# Side-chain changes at the interface of a minibinder and an excisionase family protein

The target is an excisionase family DNA-binding protein from Candidatus Magnetobacterium casensis, or possibly one domain of it: MIKKTPPRPNAAVLSPGEACYVLGLSWNTLRPLLISGEIRHKRIGTRYIIPQQAIDDYLQSDVDRARAFAKTIIRGVK

The starting design is a minibinder of 78 residues: SKKKINKVFKKLAKLVKKVIRKLKKAGKVSKKTIRKILRKLARKIMKVADKAGIPKIRARAIVKAWMDVVASYIAEIQ

Predicted complex (target, then binder):
Amino acid sequence: MIKKTPPRPNAAVLSPGEACYVLGLSWNTLRPLLISGEIRHKRIGTRYIIPQQAIDDYLQSDVDRARAFAKTIIRGVK
Amino acid sequence: SKKKINKVFKKLAKLVKKVIRKLKKAGKVSKKTIRKILRKLARKIMKVADKAGIPKIRARAIVKAWMDVVASYIAEIQ
């Protein structure tokens, strides 16, 4: 069982517990995202090491969609 | 999930359209009043995301993206 753990400020890499905490996800939800490659990581033995940049990149798709949609909406306001 | 986020975007579109129409009708408005309106909008967007069950970190990223677009557009028309 992976316990959600607040990471240190500006941590460069996260454990699964820290990533679960930051993303607000359970391990059962995070694990498939790691295994599928949707969230980049490195495995060393049984441990997962998740770069903070991989978290930022995963969230960026939401930001990109939000920005594009917002621009479309604003362009349509008479 | 994508369904939750799409629902949020639809609700955000309604809120943003209302604010933009109001500002277009009002003509020139002080920077202080604009900041107040944008602050209220950001809070409303955050509430919509929270009610939809979107984790806070994803919600904040979405809010920032929408607010950046809206603020840029308001600067354009003022």
């Amino acid at each position: 069982m992976i316990k959600k753990t607040p990471p240190r400020p500006n941590a460069a890499v996260l454990s699964p517990g820290e990533a679960c905490y930051v993303l607000g996800l359970s391990w059962n939800t995070l694990r498939p995202l790691l295994i599928s490659g949707e969230i980049r990581h490195k495995r060393i033995g049984t441990r997962y090491i998740i770069p903070q940049q991989a978290i930022d990149d995963y969230l960026q798709s939401d930001v990109d969609r939000a920005r594009a949609f917002a621009k479309t909406i604003i362009r349509g306001v008479k | 999930s994508k369904k939750k986020i799409n629902k949020v975007f639809k609700k955000l579109a309604k809120l943003v359209k209302k604010v933009i129409r109001k500002l277009k009708k009002a003509g020139k408005v002080s920077k202080k009043t604009i900041r107040k309106i944008l602050r209220k909008l950001a809070r409303k967007i955050m509430k919509v995301a929270d009610k939809a069950g979107i984790p806070k970190i994803r919600a904040r990223a979405i809010v920032k993206a929408w607010m950046d677009v809206v603020a840029s557009y308001i600067a354009e028309i003022q």

The site is a largely nonpolar helical surface running from target Leu59 to Val77, with Val22 and Leu23 adjoining one end and the charged Asp62, Arg65, Arg67 and Lys71 along its length. The binder meets it with its first and third helices. All structures and outcomes described here come from computation, and no affinity has been measured. Each mutant is built on the running best, initially the starting design, and compared with it.

## The two ends of the site

The predicted outcome of K17T is no real change in binding. Binder Lys17 lies against target Ile73 and Val77, whereas the shorter threonine reaches only Val77. The contact with Ile73 appears dispensable, and the starting design remains the running best.

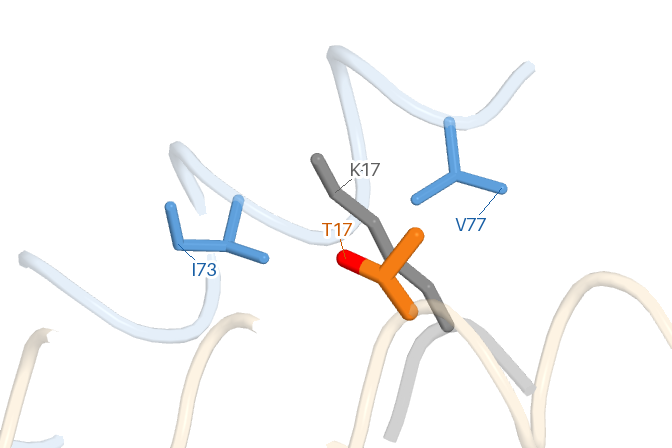
The K17T change, with the old side chain in gray, the new one in orange, and target Ile73 and Val77 in blue. Only one of the repeated predictions is pictured each time, with dashes for its possible hydrogen bonds; a bond that most other predictions lack is treated as absent in the text.

The mutant combining K17T, R58Q and A61L has a predicted affinity above that of the running best. Binder Thr17 again touches target Val77. Binder Gln58 replaces the arginine's salt bridge to target Asp62 with a hydrogen bond and gives up contact with Leu59. Where binder Ala61 only grazed target Val63, leucine rests on both Leu59 and Val63. Elsewhere, binder Asn6 gains a hydrogen bond to target Arg65, and binder Ala65 eases away from target Val63. Better coverage of the nonpolar patch is a plausible explanation, although no mutant isolates Leu61. All three changes are carried forward.

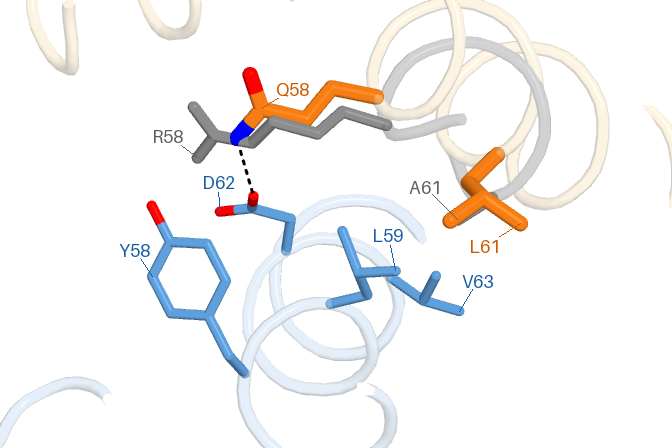
R58Q and A61L beside target Tyr58, Leu59, Asp62 and Val63.

For R21F, predicted binding moves in neither direction. The phenylalanine settles against target Val77, which the arginine scarcely reached, and binder Lys24 gains contact with target Lys78. Extra packing at the target's tail seems to add little, and the change is not kept.

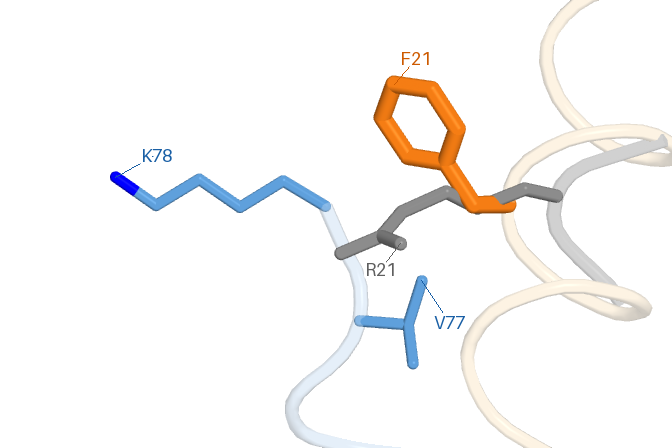
R21F beside target Val77 and Lys78.

## The central helical face and its flanks

Modelling F9A, A13S and V69A together gives impaired binding. Binder Phe9 spans target Arg65, Ala66 and Phe69, but alanine retains only Phe69. Binder Ser13 still meets target Ile73, while binder Ala69 largely loses the valine's hold on target Arg67, Ala70 and Lys71. The hydrogen bond from binder Asn6 also disappears. New contacts from binder Ile20 and Pro55 apparently cannot offset the thinner packing at the centre, and the mutant is set aside.

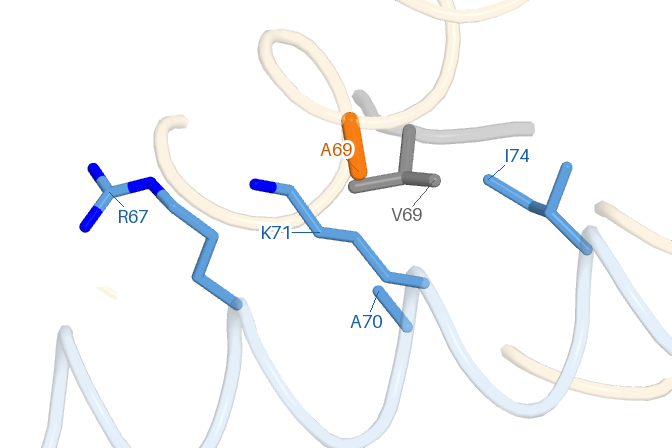
V69A beside target Arg67, Ala70, Lys71 and Ile74.

With A65I, the binder is expected to bind far less tightly. The alanine only brushes target Val63, Ala66 and Arg67, and isoleucine presses on all of them. Some contacts form elsewhere, but binder Asn6 and Phe9 lose target Arg65, and binder Ile57 loses target Leu23. This rearrangement suggests that a branched side chain is too bulky where the helices approach closely. Ala65 stays.

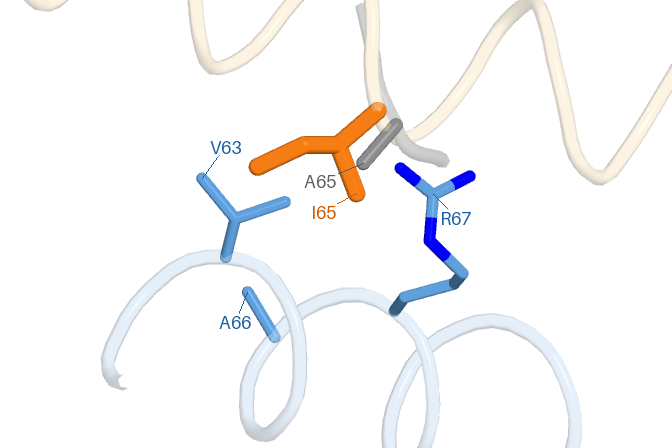
A65I beside target Val63, Ala66 and Arg67.

A binder carrying I5L, I20L and P55K is predicted to hold the target much more loosely. In the running best, binder Ile5 skims target Asp62 and Arg65, binder Ile20 meets target Val77, and the binder's loop residue Pro55 rests on target Leu25. The mutant cannot be placed reliably, so its contacts are unknown. Exchanging a rigid proline for a charged residue beside leucine could be costly, but the changes cannot be separated, and none is kept.

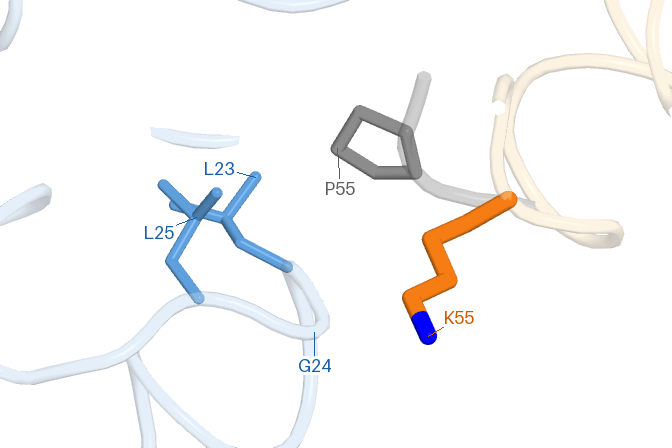
P55K, with the mutant laid onto the earlier design's pose, beside target Leu23, Gly24 and Leu25.

The computed outcome of F9V, V69E and Y73I is a large loss of binding. The changes remove the rings of binder Phe9, on target Arg65, Ala66 and Phe69, and binder Tyr73, on target Ile74. They also put a charge where binder Val69 covers target Ala70. Glutamate might in principle pair with target Arg67 or Lys71, but no dependable complex emerges to support that. Lost nonpolar packing is a reasonable inference, and the running best stands.

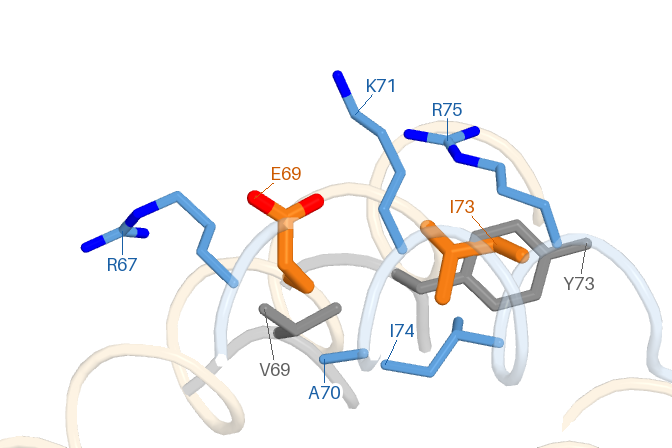
V69E and Y73I beside target Arg67, Ala70, Lys71, Ile74 and Arg75.

## The edge at target Arg67 and the tail

The D68E mutant's predicted affinity stays about level with the running best. The longer glutamate forms a salt bridge with target Arg67, which aspartate hardly touches. Such a pair may gain little because both charges can interact well with water. The change is not kept.

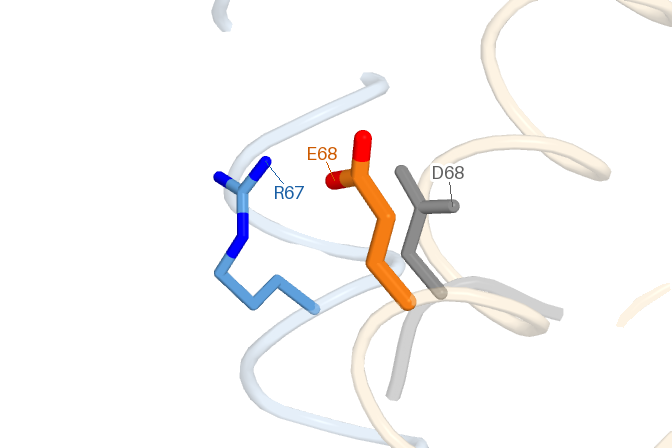
D68E beside target Arg67.

For K24L, modelled binding shows no clear shift. Binder Lys24 donates a hydrogen bond to the backbone of target Val77, and leucine substitutes nonpolar contact with the same residue. The two interactions seem roughly interchangeable here, and Lys24 remains.

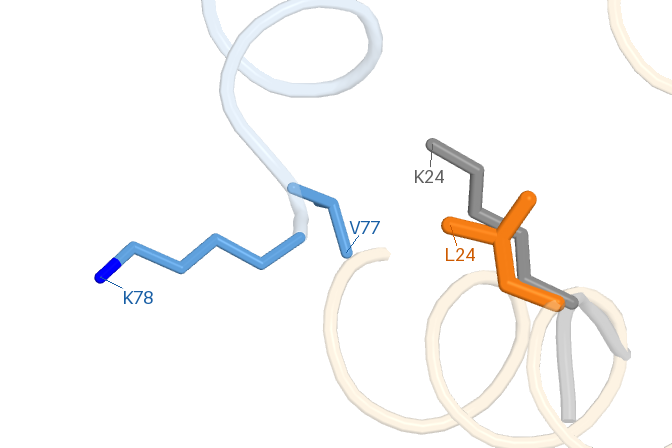
K24L beside target Val77 and Lys78.

## The surfaces around target Phe69 and Leu59

Modelling F9I, V16I and R21Q gives severely impaired binding. Before the changes, binder Phe9 covers target Arg65, Ala66 and Phe69, binder Val16 meets target Ile74, and binder Arg21 grazes target Val77. Afterwards there is no trustworthy arrangement to inspect, and the mutant is dropped. Alanine, valine and isoleucine at binder position 9 all accompany predicted losses, which suggests that the ring matters, although it is never replaced alone.

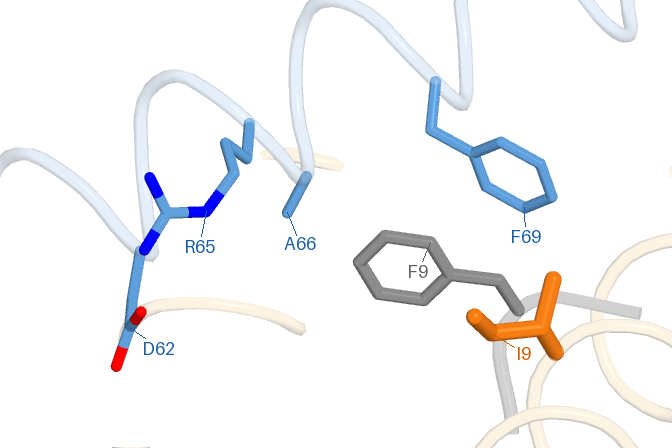
F9I beside target Asp62, Arg65, Ala66 and Phe69.

With I5A, K24E and L61I, the binder is expected to bind far less tightly. Its position on the target is again uncertain, so only the old contacts offer clues. Binder Ile5 makes little contact to begin with. Glutamate cannot reproduce the hydrogen bond from binder Lys24 to target Val77, although leucine shows that this bond can be spared. Isoleucine branches nearer the backbone than binder Leu61 and may fit target Leu59 and Val63 less well. The cause is unresolved, and the changes are discarded.

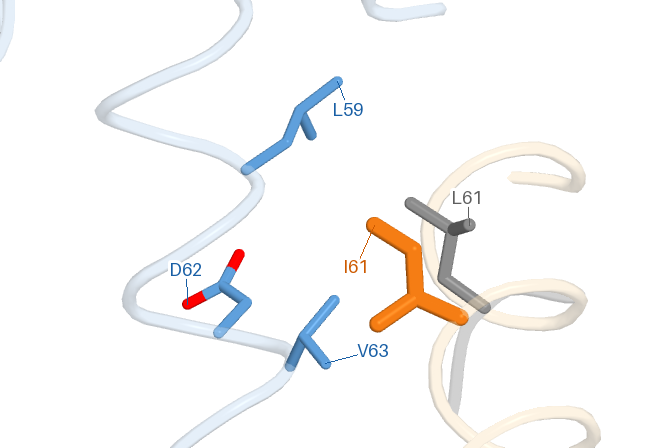
L61I beside target Leu59, Asp62 and Val63.

The binder carrying I57V is predicted to hold the target more tightly. Binder Ile57 touches target Leu23 and Leu59, while valine, one carbon smaller, keeps only Leu59 in this model. Relief of crowding is possible, but the contacts do not explain the gain. Val57 joins the running best.

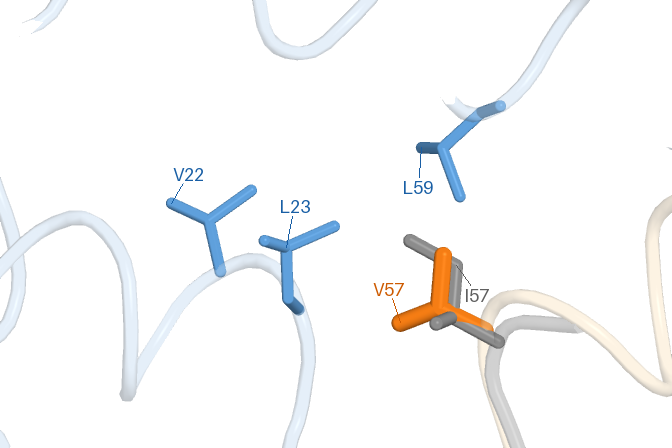
I57V beside target Val22, Leu23 and Leu59.

The predicted outcome of A13F, W66M and V69Q is a loss of binding. Binder Phe13 reaches target Phe69 as well as Ile73, and binder Met66 adds target Ala66 to the tryptophan's contacts with Phe69 and Ala70. Binder Gln69 keeps the valine's partners. Other contacts form too, although binder Thr17 leaves target Val77. Touching more residues need not mean fitting better: a broad ring is gone, and a polar amide now lies over target Ala70. These changes are not kept.

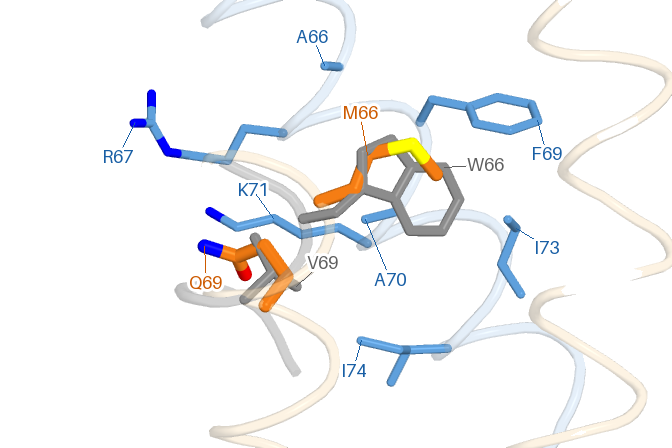
V69Q and W66M beside target Ala66, Arg67, Phe69, Ala70, Lys71, Ile73 and Ile74.

## The charged edge at target Asp62 and Arg65

For K2R, computed binding trends neither up nor down. Binder Lys2 has no consistent partner, and arginine brings its positive charge near target Arg65. Any repulsion appears minor, perhaps because the chain end is mobile. Lys2 is retained.

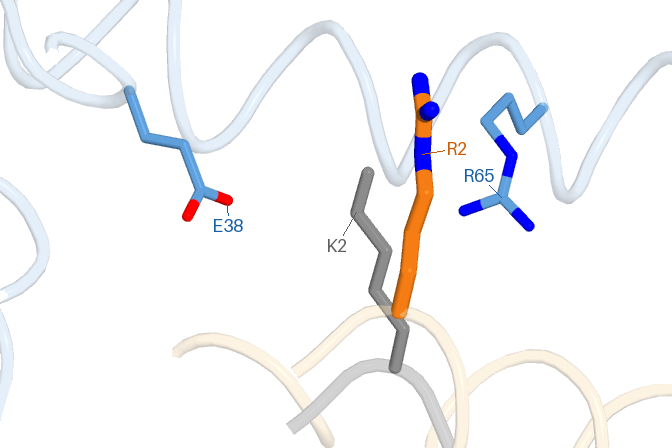
K2R beside target Glu38 and Arg65.

Modelling I5K gives improved binding. Where isoleucine only skims target Asp62 and Arg65, lysine lies along Asp62, forms a salt bridge with it and donates a hydrogen bond to target Tyr58. Binder Gln58 meanwhile loses its hydrogen bond to target Asp62. A long, positively charged side chain seems to suit this acidic, polar spot, and since the change is made alone, the gain can be assigned to it. Lys5 is carried forward.

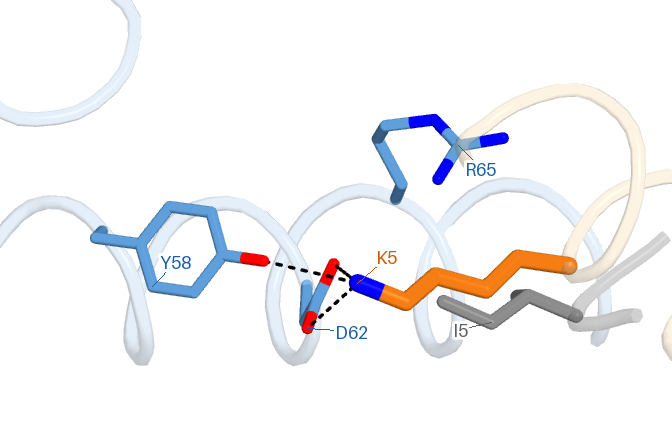
I5K beside target Tyr58, Asp62 and Arg65.

With K2R, K40R and I74V, the binder is expected to bind about as tightly as the running best. Binder Lys2 now brushes target Glu38 and Arg65, and arginine again sits near the like charge of Arg65. Binder positions 40 and 74 make no persistent contact with the target before or after, which is consistent with the neutral result. None of these changes is kept.

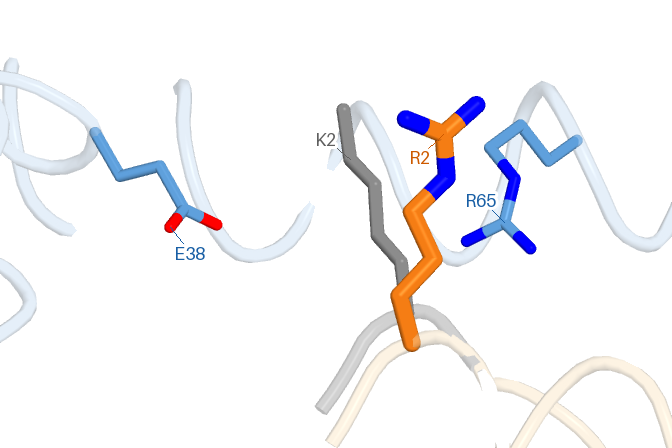
K2R beside target Glu38 and Arg65.

## The interface as a whole

The best design carries I5K, K17T, I57V, R58Q and A61L. It is predicted to bind far better than the starting design, and its interface is modelled with confidence.

Its sequence is: SKKKKNKVFKKLAKLVTKVIRKLKKAGKVSKKTIRKILRKLARKIMKVADKAGIPKVQARLIVKAWMDVVASYIAEIQ

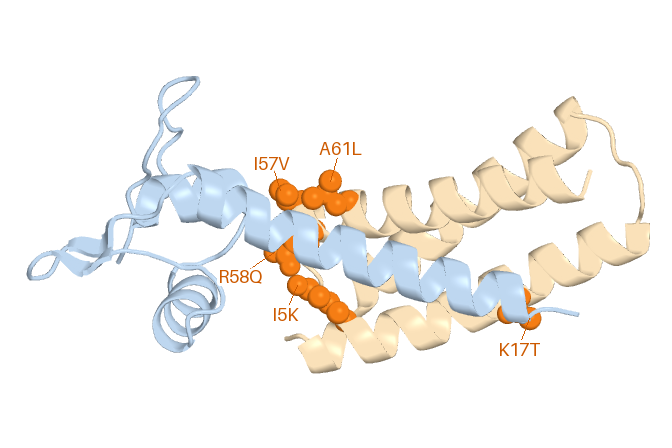
The whole final complex, with the target in pale blue, the binder in pale orange and the side chains that differ from the start as orange spheres.

The predictions favor a nonpolar binder face along the target's helix. At its centre, binder Phe9 and Trp66 cover the region of target Ala66 and Phe69, and binder Val69 sits over target Ala70. Binder Val16, Val70 and Tyr73 surround target Ile74, and binder Ile20 meets target Val77. At the other end, binder Leu61 covers target Leu59 and Val63, while binder Pro55 rests on target Leu25. Support for these choices comes from contacts and combined changes, so their individual contributions remain uncertain.

Single changes give firmer guidance. The predictions favor lysine at binder position 5, facing target Asp62 and Tyr58, and a small side chain at binder position 65. They also prefer valine to isoleucine at binder position 57, where it touches both target Leu23 and Leu59 in the final model. They argue against bulk at binder position 65 and, more tentatively, against removing the aromatic rings or making binder Val69 smaller or polar. Extra packing on the target's tail and a salt bridge to target Arg67 bring no clear predicted benefit.